Biochemist: The target is a PepSY domain-containing protein from Pseudomonadota: MQQLYAEIKKSSKYAHQAVQAQRQGMPYPFQVHIEDDKDGYVVLGGYGGRYRLEDVDLFVIDEQGRKVRIN

The starting binder is an antibody Fv: VH: QVQLQQSGPGLVKPSQTLSLTCAISGDSITSSGIAWNWIRQSPSRGLEWLGRIYYKSRWYNDYALSVKSRITINPDTSKNQFSLQLNSVTPEDTAVYYCARANQYITLSADIWGQGTLVTVSS VL: DIQMTQSPSSLSASVGDRVTITCRASQTVLKLLAWYQQKPGKAPKLLIYAASILHSGVPSRFSGSGSGTDFTLTISSLQPEDFATYYCQQSFKGLTFGQGTKVEIK

Computed backbone of the complex, before any changes:
Amino acid sequence: MQQLYAEIKKSSKYAHQAVQAQRQGMPYPFQVHIEDDKDGYVVLGGYGGRYRLEDVDLFVIDEQGRKVRIN
Amino acid sequence: QVQLQQSGPGLVKPSQTLSLTCAISGDSITSSGIAWNWIRQSPSRGLEWLGRIYYKSRWYNDYALSVKSRITINPDTSKNQFSLQLNSVTPEDTAVYYCARANQYITLSADIWGQGTLVTVSS
Amino acid sequence: DIQMTQSPSSLSASVGDRVTITCRASQTVLKLLAWYQQKPGKAPKLLIYAASILHSGVPSRFSGSGSGTDFTLTISSLQPEDFATYYCQQSFKGLTFGQGTKVEIK
């Protein structure tokens, strides 16, 4: 299954979590998966555990670490 | 230069097992970030993904729900090949079957396809 | 399953025309959409992945756009070798293909 990665948008009210996660040594961009929700998708993973699509930039990452944005 | 060469019988009787093989050259079946797929095409249903396998420390598989109870895809690393077995076929399984390589790290888009094998399910 | 619906089912155009084909997903697939070209008797050929990224060796007259549920393949100046059927494919949840759009050259 293709692994997805997320960065929290700087415009999000959760942007501080990116800095805090990195200070704690968590990998960033962090690994996520997407689940269906009644009105759209929810992003699961990272420091906060749960994000809306609008709060994150989503990527796939190749073996060389190159990011391809998918949202 | 990666190439996929298909082989297998083109005629299968109803209730029997459809078996095809895809031989890989120019790449390894255990290559990181690569998935090996089977896809079929018929006039009535168009292109239909059947399933895939990939190696990530061990073998993983994903099968389409429509065929999950009947399908098996196996690697053969010593021959650098992978196979399709579809059990209990009916005439609705008549199609051109393709194997295809897809890059899991970029988009799972199938960039290399086999030549296709017409399989007819008929008495 | 995510359903992919292409429009139109077929079209006829002259060499040099701008051709636009659309693909709609039943639910968002983000940008995880590919376009393929298929000529009679041959396997599909990848044109575009990630909605808009041109695959290696594909002529620049092909372009893709869209995100979410609505996607477009454009051929800016149709050439005789572009006679083919075109398919979209999502890869966000499983893999599903559109039903195809046949492009005929007048």

Where do they meet?

Structural biologist: The heavy chain, HC, covers target Met1, Gln2 and Ile61 through Glu63. The light chain, LC, meets target Ile34, Asp36, Tyr41 and Ile70. Binder residues carry HC or LC labels and are numbered sequentially along each chain; unlabelled residues are the target's. Every structure and binding outcome here comes from prediction, with nothing measured.

Biochemist: What does HC Tyr54His + Leu108Val do in the first round?

Structural biologist: HC Tyr54 lies against Met1 and hydrogen-bonds to its backbone, while HC Leu108 rests on Gln2. Computed binding goes down. Both replacements only graze those partners, probably because they are shorter. The starting design remains the parent, our running best.

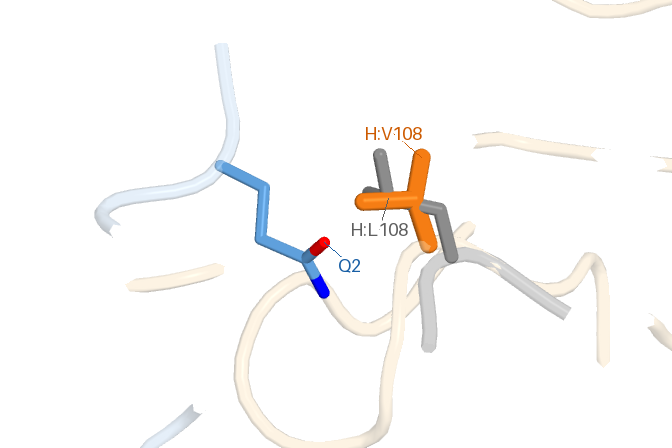
HC Leu108Val beside target Gln2, with the old side chain gray, the new one orange and the target blue. Each close-up shows one of several predicted models, with close polar atoms joined by dashes; some don't hold up in repeat predictions, and the text doesn't count them.

Biochemist: And HC Thr107Ser + LC Ser91Thr?

Structural biologist: HC Thr107 brushes Gln2, and LC Ser91 has no stable contact. The pair comes out ahead and becomes the parent. Both new residues only skim Gln2, but HC Ile106 gains Val60 and Asp62, and a backbone hydrogen bond to Gln2 passes from HC Gln104 to HC Tyr105. The benefit may come from CDR-H3 resettling.

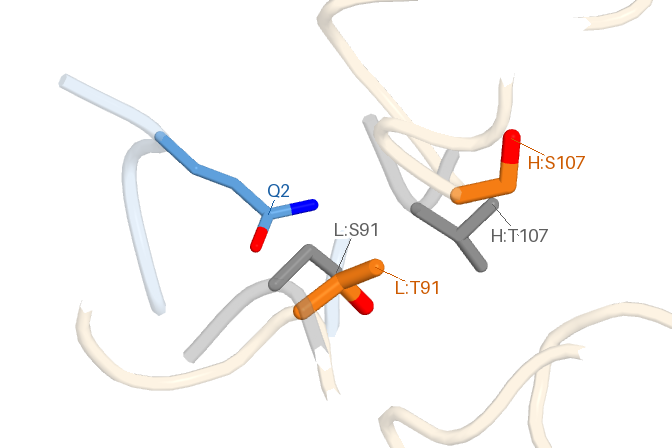
HC Thr107Ser + LC Ser91Thr near target Gln2.

Biochemist: What about LC Gln27Met + Leu32Val?

Structural biologist: LC Gln27 hydrogen-bonds to Tyr41, and LC Leu32 sits against Ile70. This scores far below the parent. The model cannot place the binder reliably, so there are no new contacts to interpret.

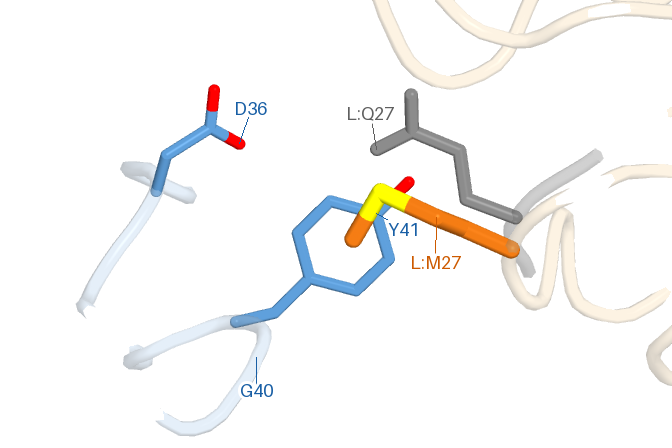
LC Gln27Met with target Asp36, Gly40 and Tyr41.

Biochemist: How does LC Gln27Asn + Ala50Tyr fare?

Structural biologist: LC Gln27 has its Tyr41 bond, while LC Ala50 just reaches Val68. The variant comes out behind. LC Asn27 touches Tyr41 without bonding. LC Tyr50 covers Val60 through Asp62 and bonds to Gln2 and the Ile61 backbone, but HC Tyr105 loses Asp62 and Glu63. The added ring may compete with CDR-H3.

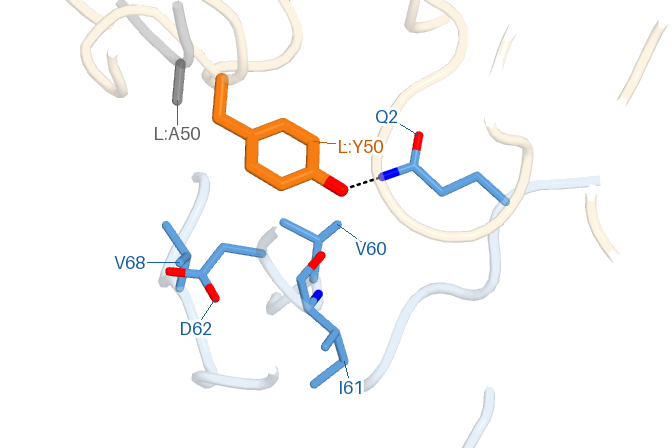
LC Ala50Tyr with target Gln2, Val60, Ile61 and Asp62.

Biochemist: And HC Tyr105Arg + LC Leu30Arg?

Structural biologist: HC Tyr105 lies on Asp62 and Glu63 and bonds to Gln2; LC Leu30 contacts Leu58 and Ile70. Computed binding drops sharply. HC Arg105 makes a backbone bond with Glu63 and LC Arg30 bonds to Asn71, but HC Ile106 loses Gln2, Val60 and Asp62. Putting charge against a hydrophobic patch may cost more than the new bonds repay.

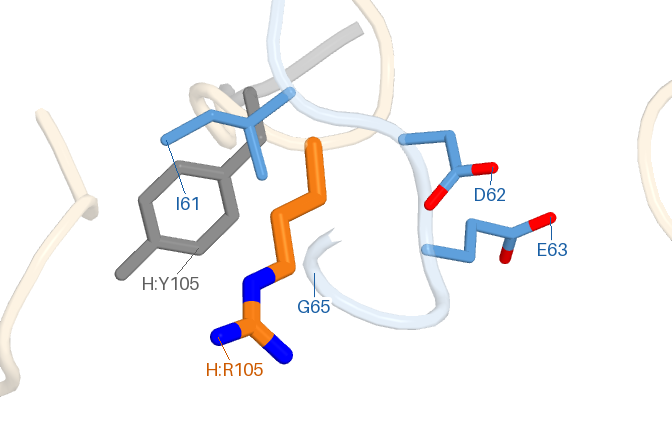
HC Tyr105Arg with target Ile61, Asp62 and Glu63.

Biochemist: What happens with HC Ile106Arg + LC Leu32Ala?

Structural biologist: HC Ile106 contacts Val60, Ile61, Asp62 and Val68, with a backbone bond to Gln2; LC Leu32 covers Ile70. The pair falls far behind, with no dependable pose. Lost hydrophobic packing on either chain could be responsible.

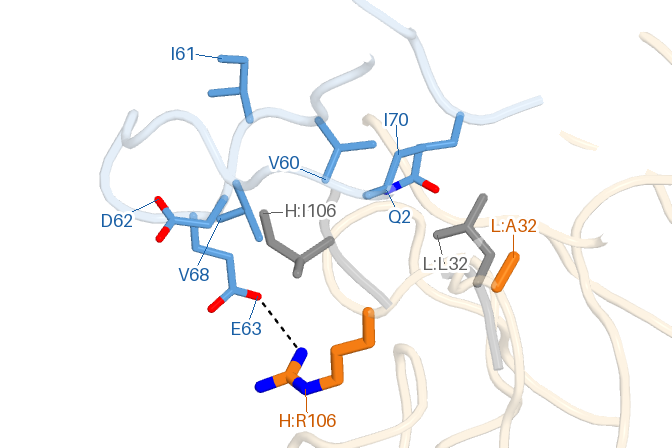
HC Ile106Arg + LC Leu32Ala with target Gln2, Val60 through Glu63, Val68 and Ile70.

Biochemist: And HC Ser32Asp + LC Ile53Tyr?

Structural biologist: HC Ser32 grazes Glu63, and LC Ile53 leans on Val68. This scores below the parent. LC Tyr53 keeps Val68, whereas HC Asp32 has no lasting contact, perhaps because Glu63 repels it.

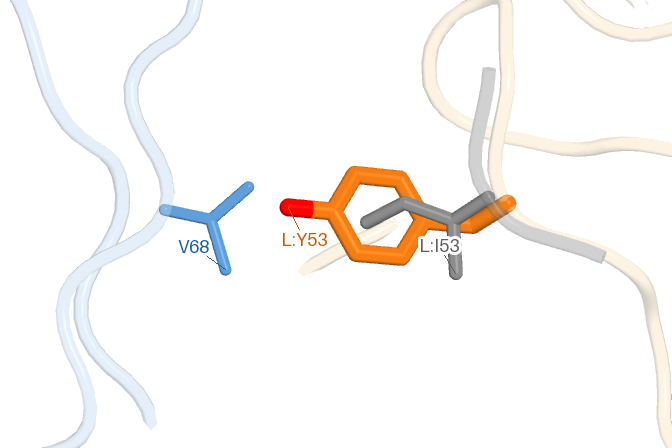
LC Ile53Tyr beside target Val68.

Biochemist: What of HC Leu108Phe + LC Leu30Arg?

Structural biologist: HC Leu108 meets Gln2, and LC Leu30 meets Leu58 and Ile70. Computed binding goes down steeply, and the placement is uncertain. A second large loss involving LC Arg30 suggests that this patch disfavors charge, though neither round isolates it.

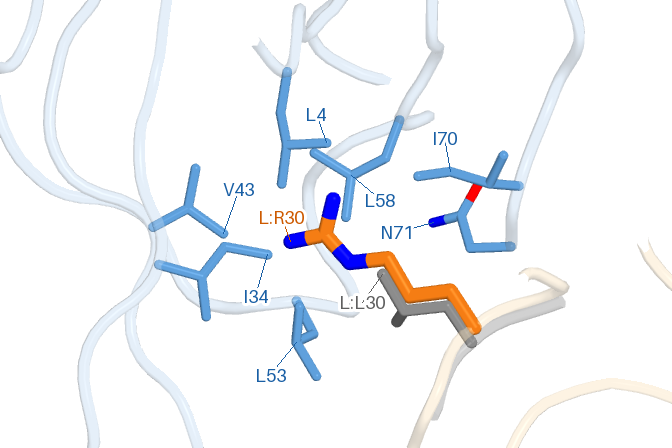
LC Leu30Arg, overlaid on the parent's pose, with target Leu53, Leu58 and Ile70.

Biochemist: How about HC Leu108His + LC Thr91Asn?

Structural biologist: Both old residues touch Gln2, LC Thr91 only lightly. The variant comes out behind in the prediction. HC His108 reaches Met1 and Gln2, but LC Asn91 has no steady partner. HC Tyr105 and HC Ile106 lose their backbone bonds to Gln2, which may explain the decline.

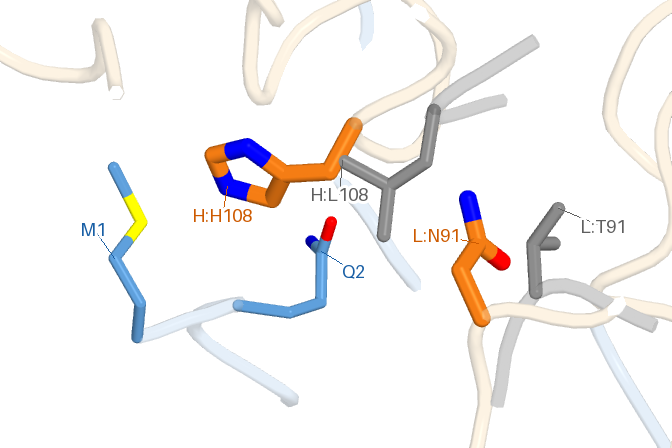
HC Leu108His + LC Thr91Asn with target Met1 and Gln2.

Biochemist: And LC Gln27Ile + Leu32Tyr?

Structural biologist: LC Gln27 supplies the Tyr41 bond and LC Leu32 the Ile70 packing. The result scores far below the parent, without a trustworthy pose. Isoleucine's side chain cannot hydrogen-bond, and tyrosine may fit poorly against Ile70.

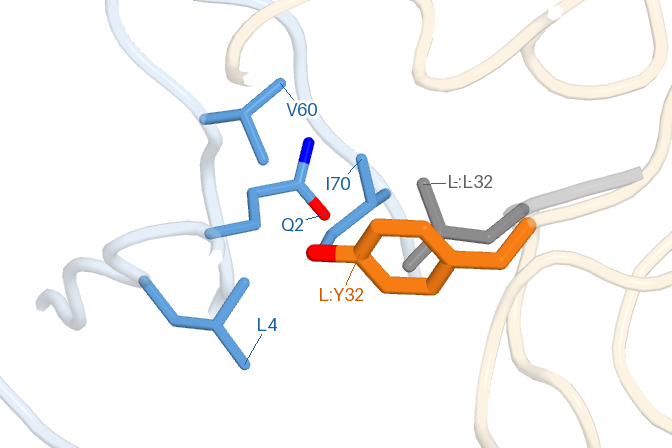
LC Leu32Tyr, overlaid on the parent's pose, with target Gln2, Leu4, Val60 and Ile70.

Biochemist: What does HC Leu108Val + LC Lys31Leu do?

Structural biologist: HC Leu108 rests on Gln2; LC Lys31 lies along Ile70, their backbones hydrogen-bonded. Computed binding falls a long way. Yet those contacts survive, and LC Leu31 adds Asn71. HC Ile106 loses Val60, but the contacts hardly explain so large a drop.

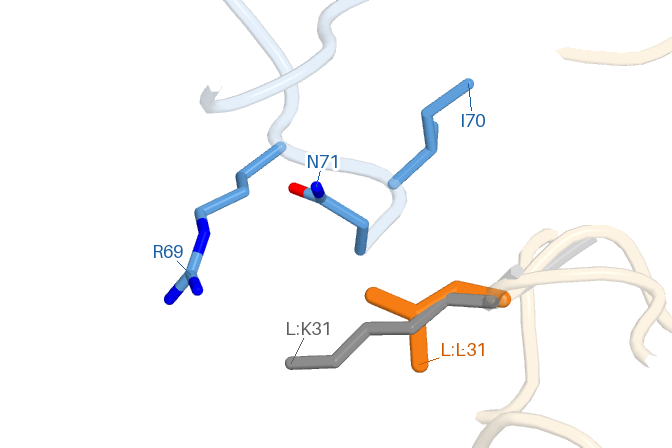
LC Lys31Leu with target Arg69, Ile70 and Asn71.

Biochemist: And LC Gln27Trp alone?

Structural biologist: The glutamine hydrogen-bonds to Tyr41. The mutation scores about level, so the parent stays. Tryptophan both bonds to Tyr41 and presses against it, suggesting there is room for bulk here.

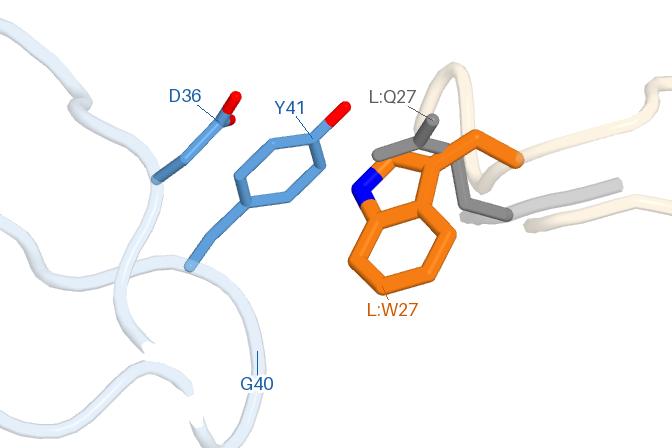
LC Gln27Trp with target Asp36, Gly40 and Tyr41.

Biochemist: How does HC Tyr54Leu + LC Lys31Asn fare?

Structural biologist: HC Tyr54 bonds to the Met1 backbone, and LC Lys31 pairs with Ile70. This comes out far behind, and no reliable arrangement emerges. Leucine lacks tyrosine's hydrogen-bonding hydroxyl, but either mutation could be the cause.

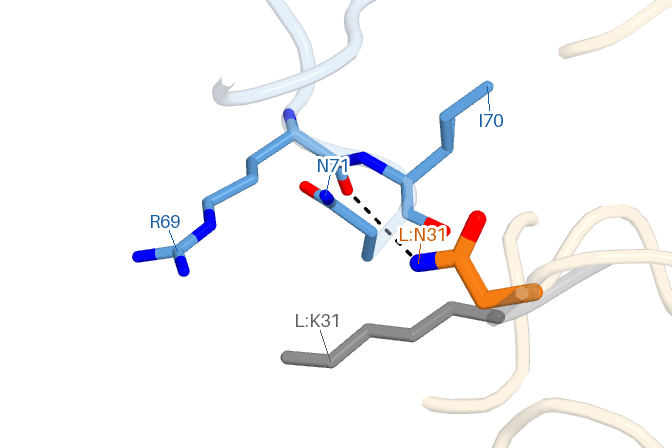
LC Lys31Asn with target Arg69, Ile70 and Asn71.

Biochemist: And LC Leu32Arg + Ile53Tyr?

Structural biologist: The old residues cover Ile70 and Val68, respectively. Computed binding goes far down, leaving the pose unresolved. LC Tyr53 still reaches Val68 in its earlier pairing, so suspicion falls on replacing LC Leu32.

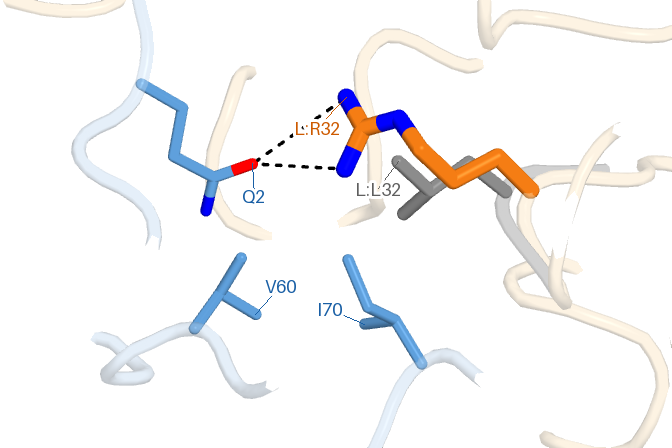
LC Leu32Arg with target Gln2, Val60 and Ile70.

Biochemist: What about HC Tyr105Thr + LC Lys93Tyr?

Structural biologist: HC Tyr105 contacts Gln2, Asp62 and Glu63, while LC Lys93 forms a salt bridge with Asp36. Computed binding is essentially unchanged, and the parent is kept. The binder shifts: LC Tyr93 spreads over Ile34 through Asp36 and Tyr41, bonding to the Asp36 backbone, and HC Thr105 pairs backbones with Glu63. These gains may offset the lost salt bridge and lost HC Ile106 contacts.

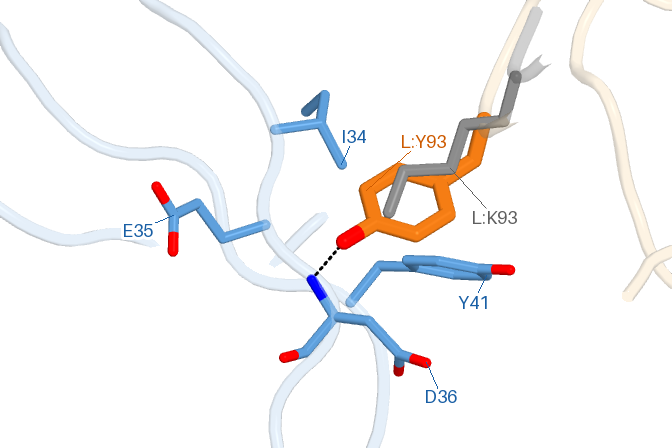
LC Lys93Tyr with target Ile34, Glu35, Asp36 and Tyr41.

Biochemist: And LC Phe92Leu alone?

Structural biologist: The phenylalanine sits against Ile34 and Tyr41. Leucine scores above it and is carried forward. It keeps only Tyr41, but HC Tyr54 now packs against Met1 and HC Tyr105 against Ile61. Backbone bonding to Gln2 moves from HC Tyr105 and HC Ile106 to HC Gln104. The smaller side chain may let the whole Fv seat more comfortably.

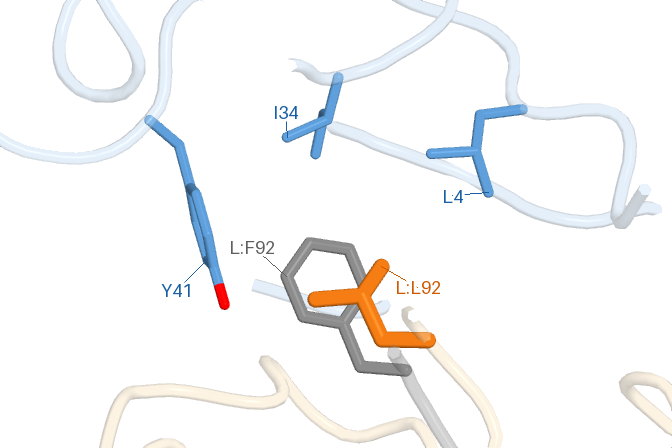
LC Phe92Leu with target Leu4, Ile34 and Tyr41.

Biochemist: What happens with HC Ile106Leu + Ser107Thr?

Structural biologist: In this parent HC Ile106 rests on Glu63, and HC Ser107 skims Gln2 and Val60. Computed binding goes up, making this the parent and restoring the original threonine. Both positions keep their contacts. HC Tyr105 gains a backbone bond with Glu63, while HC Leu108 loses one to Gln2 and LC Gln27 stops packing against Tyr41. A subtle change in loop shape is plausible.

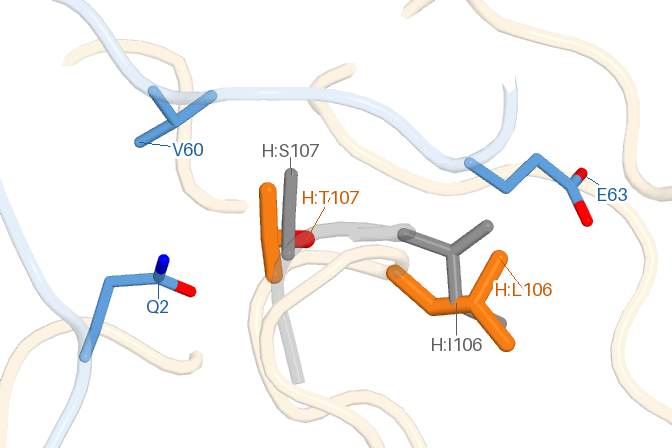
HC Ile106Leu + Ser107Thr with target Gln2, Val60 and Glu63.

Biochemist: And HC Leu106Met + Leu108Trp?

Structural biologist: HC Leu106 touches Glu63, and HC Leu108 covers Met1 and Gln2. The pair comes out behind. HC Trp108 keeps Gln2 and bonds to the Met1 backbone, but HC Met106 loses Glu63, and the backbone bonds from HC Gln104 and HC Tyr105 disappear. The large ring may displace the loop.

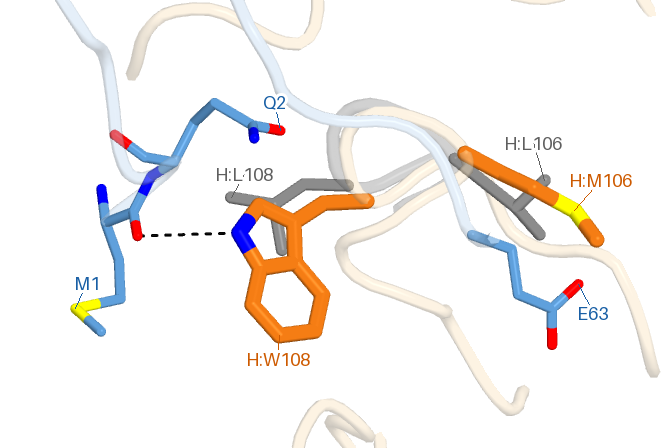
HC Leu106Met + Leu108Trp with target Met1, Gln2 and Glu63.

Biochemist: Which design is best overall?

Structural biologist: The one from round 17, which carries HC Ile106Leu + LC Ser91Thr + LC Phe92Leu and comes out far ahead of the start in the prediction: VH: QVQLQQSGPGLVKPSQTLSLTCAISGDSITSSGIAWNWIRQSPSRGLEWLGRIYYKSRWYNDYALSVKSRITINPDTSKNQFSLQLNSVTPEDTAVYYCARANQYLTLSADIWGQGTLVTVSS VL: DIQMTQSPSSLSASVGDRVTITCRASQTVLKLLAWYQQKPGKAPKLLIYAASILHSGVPSRFSGSGSGTDFTLTISSLQPEDFATYYCQQTLKGLTFGQGTKVEIK

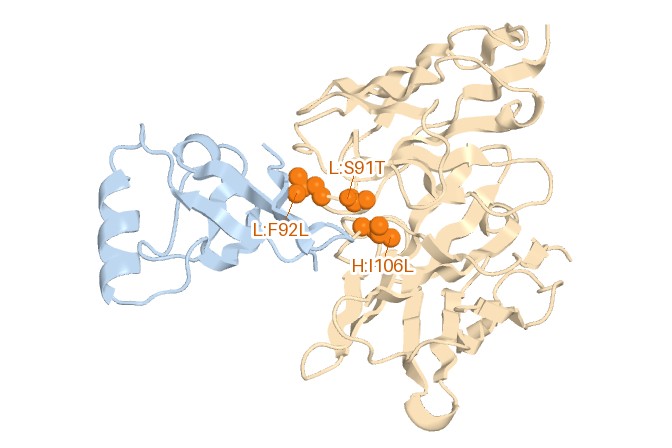
The final complex, with the target pale blue, the binder pale orange and side chains that differ from the start as orange spheres.

Biochemist: So what does this target want from a binder?

Structural biologist: The predictions favor leucines at LC 30 and 32 against the hydrophobic surface around Ile70, with LC Lys31 pairing backbones between them. Tyr41 takes a backbone bond from LC Thr28 and prefers leucine to phenylalanine at LC 92, the only gain traced to a single mutation. LC Lys93 complements Asp36, although a tyrosine-bearing variant holds level. LC Ile53 covers Val68, and LC Tyr49 bonds to Glu63.

On the heavy chain, they favor backbone bonds from HC Gln104 to Gln2 and HC Tyr105 to Glu63, with leucines at HC 106 and 108 and HC Tyr54 over Met1. They disfavor arginine at LC 30 and every replacement tried at LC 31, LC 32, HC 54 and HC 108, though that evidence comes from paired mutations. They also argue against bulky additions that gain local contacts while unsettling CDR-H3.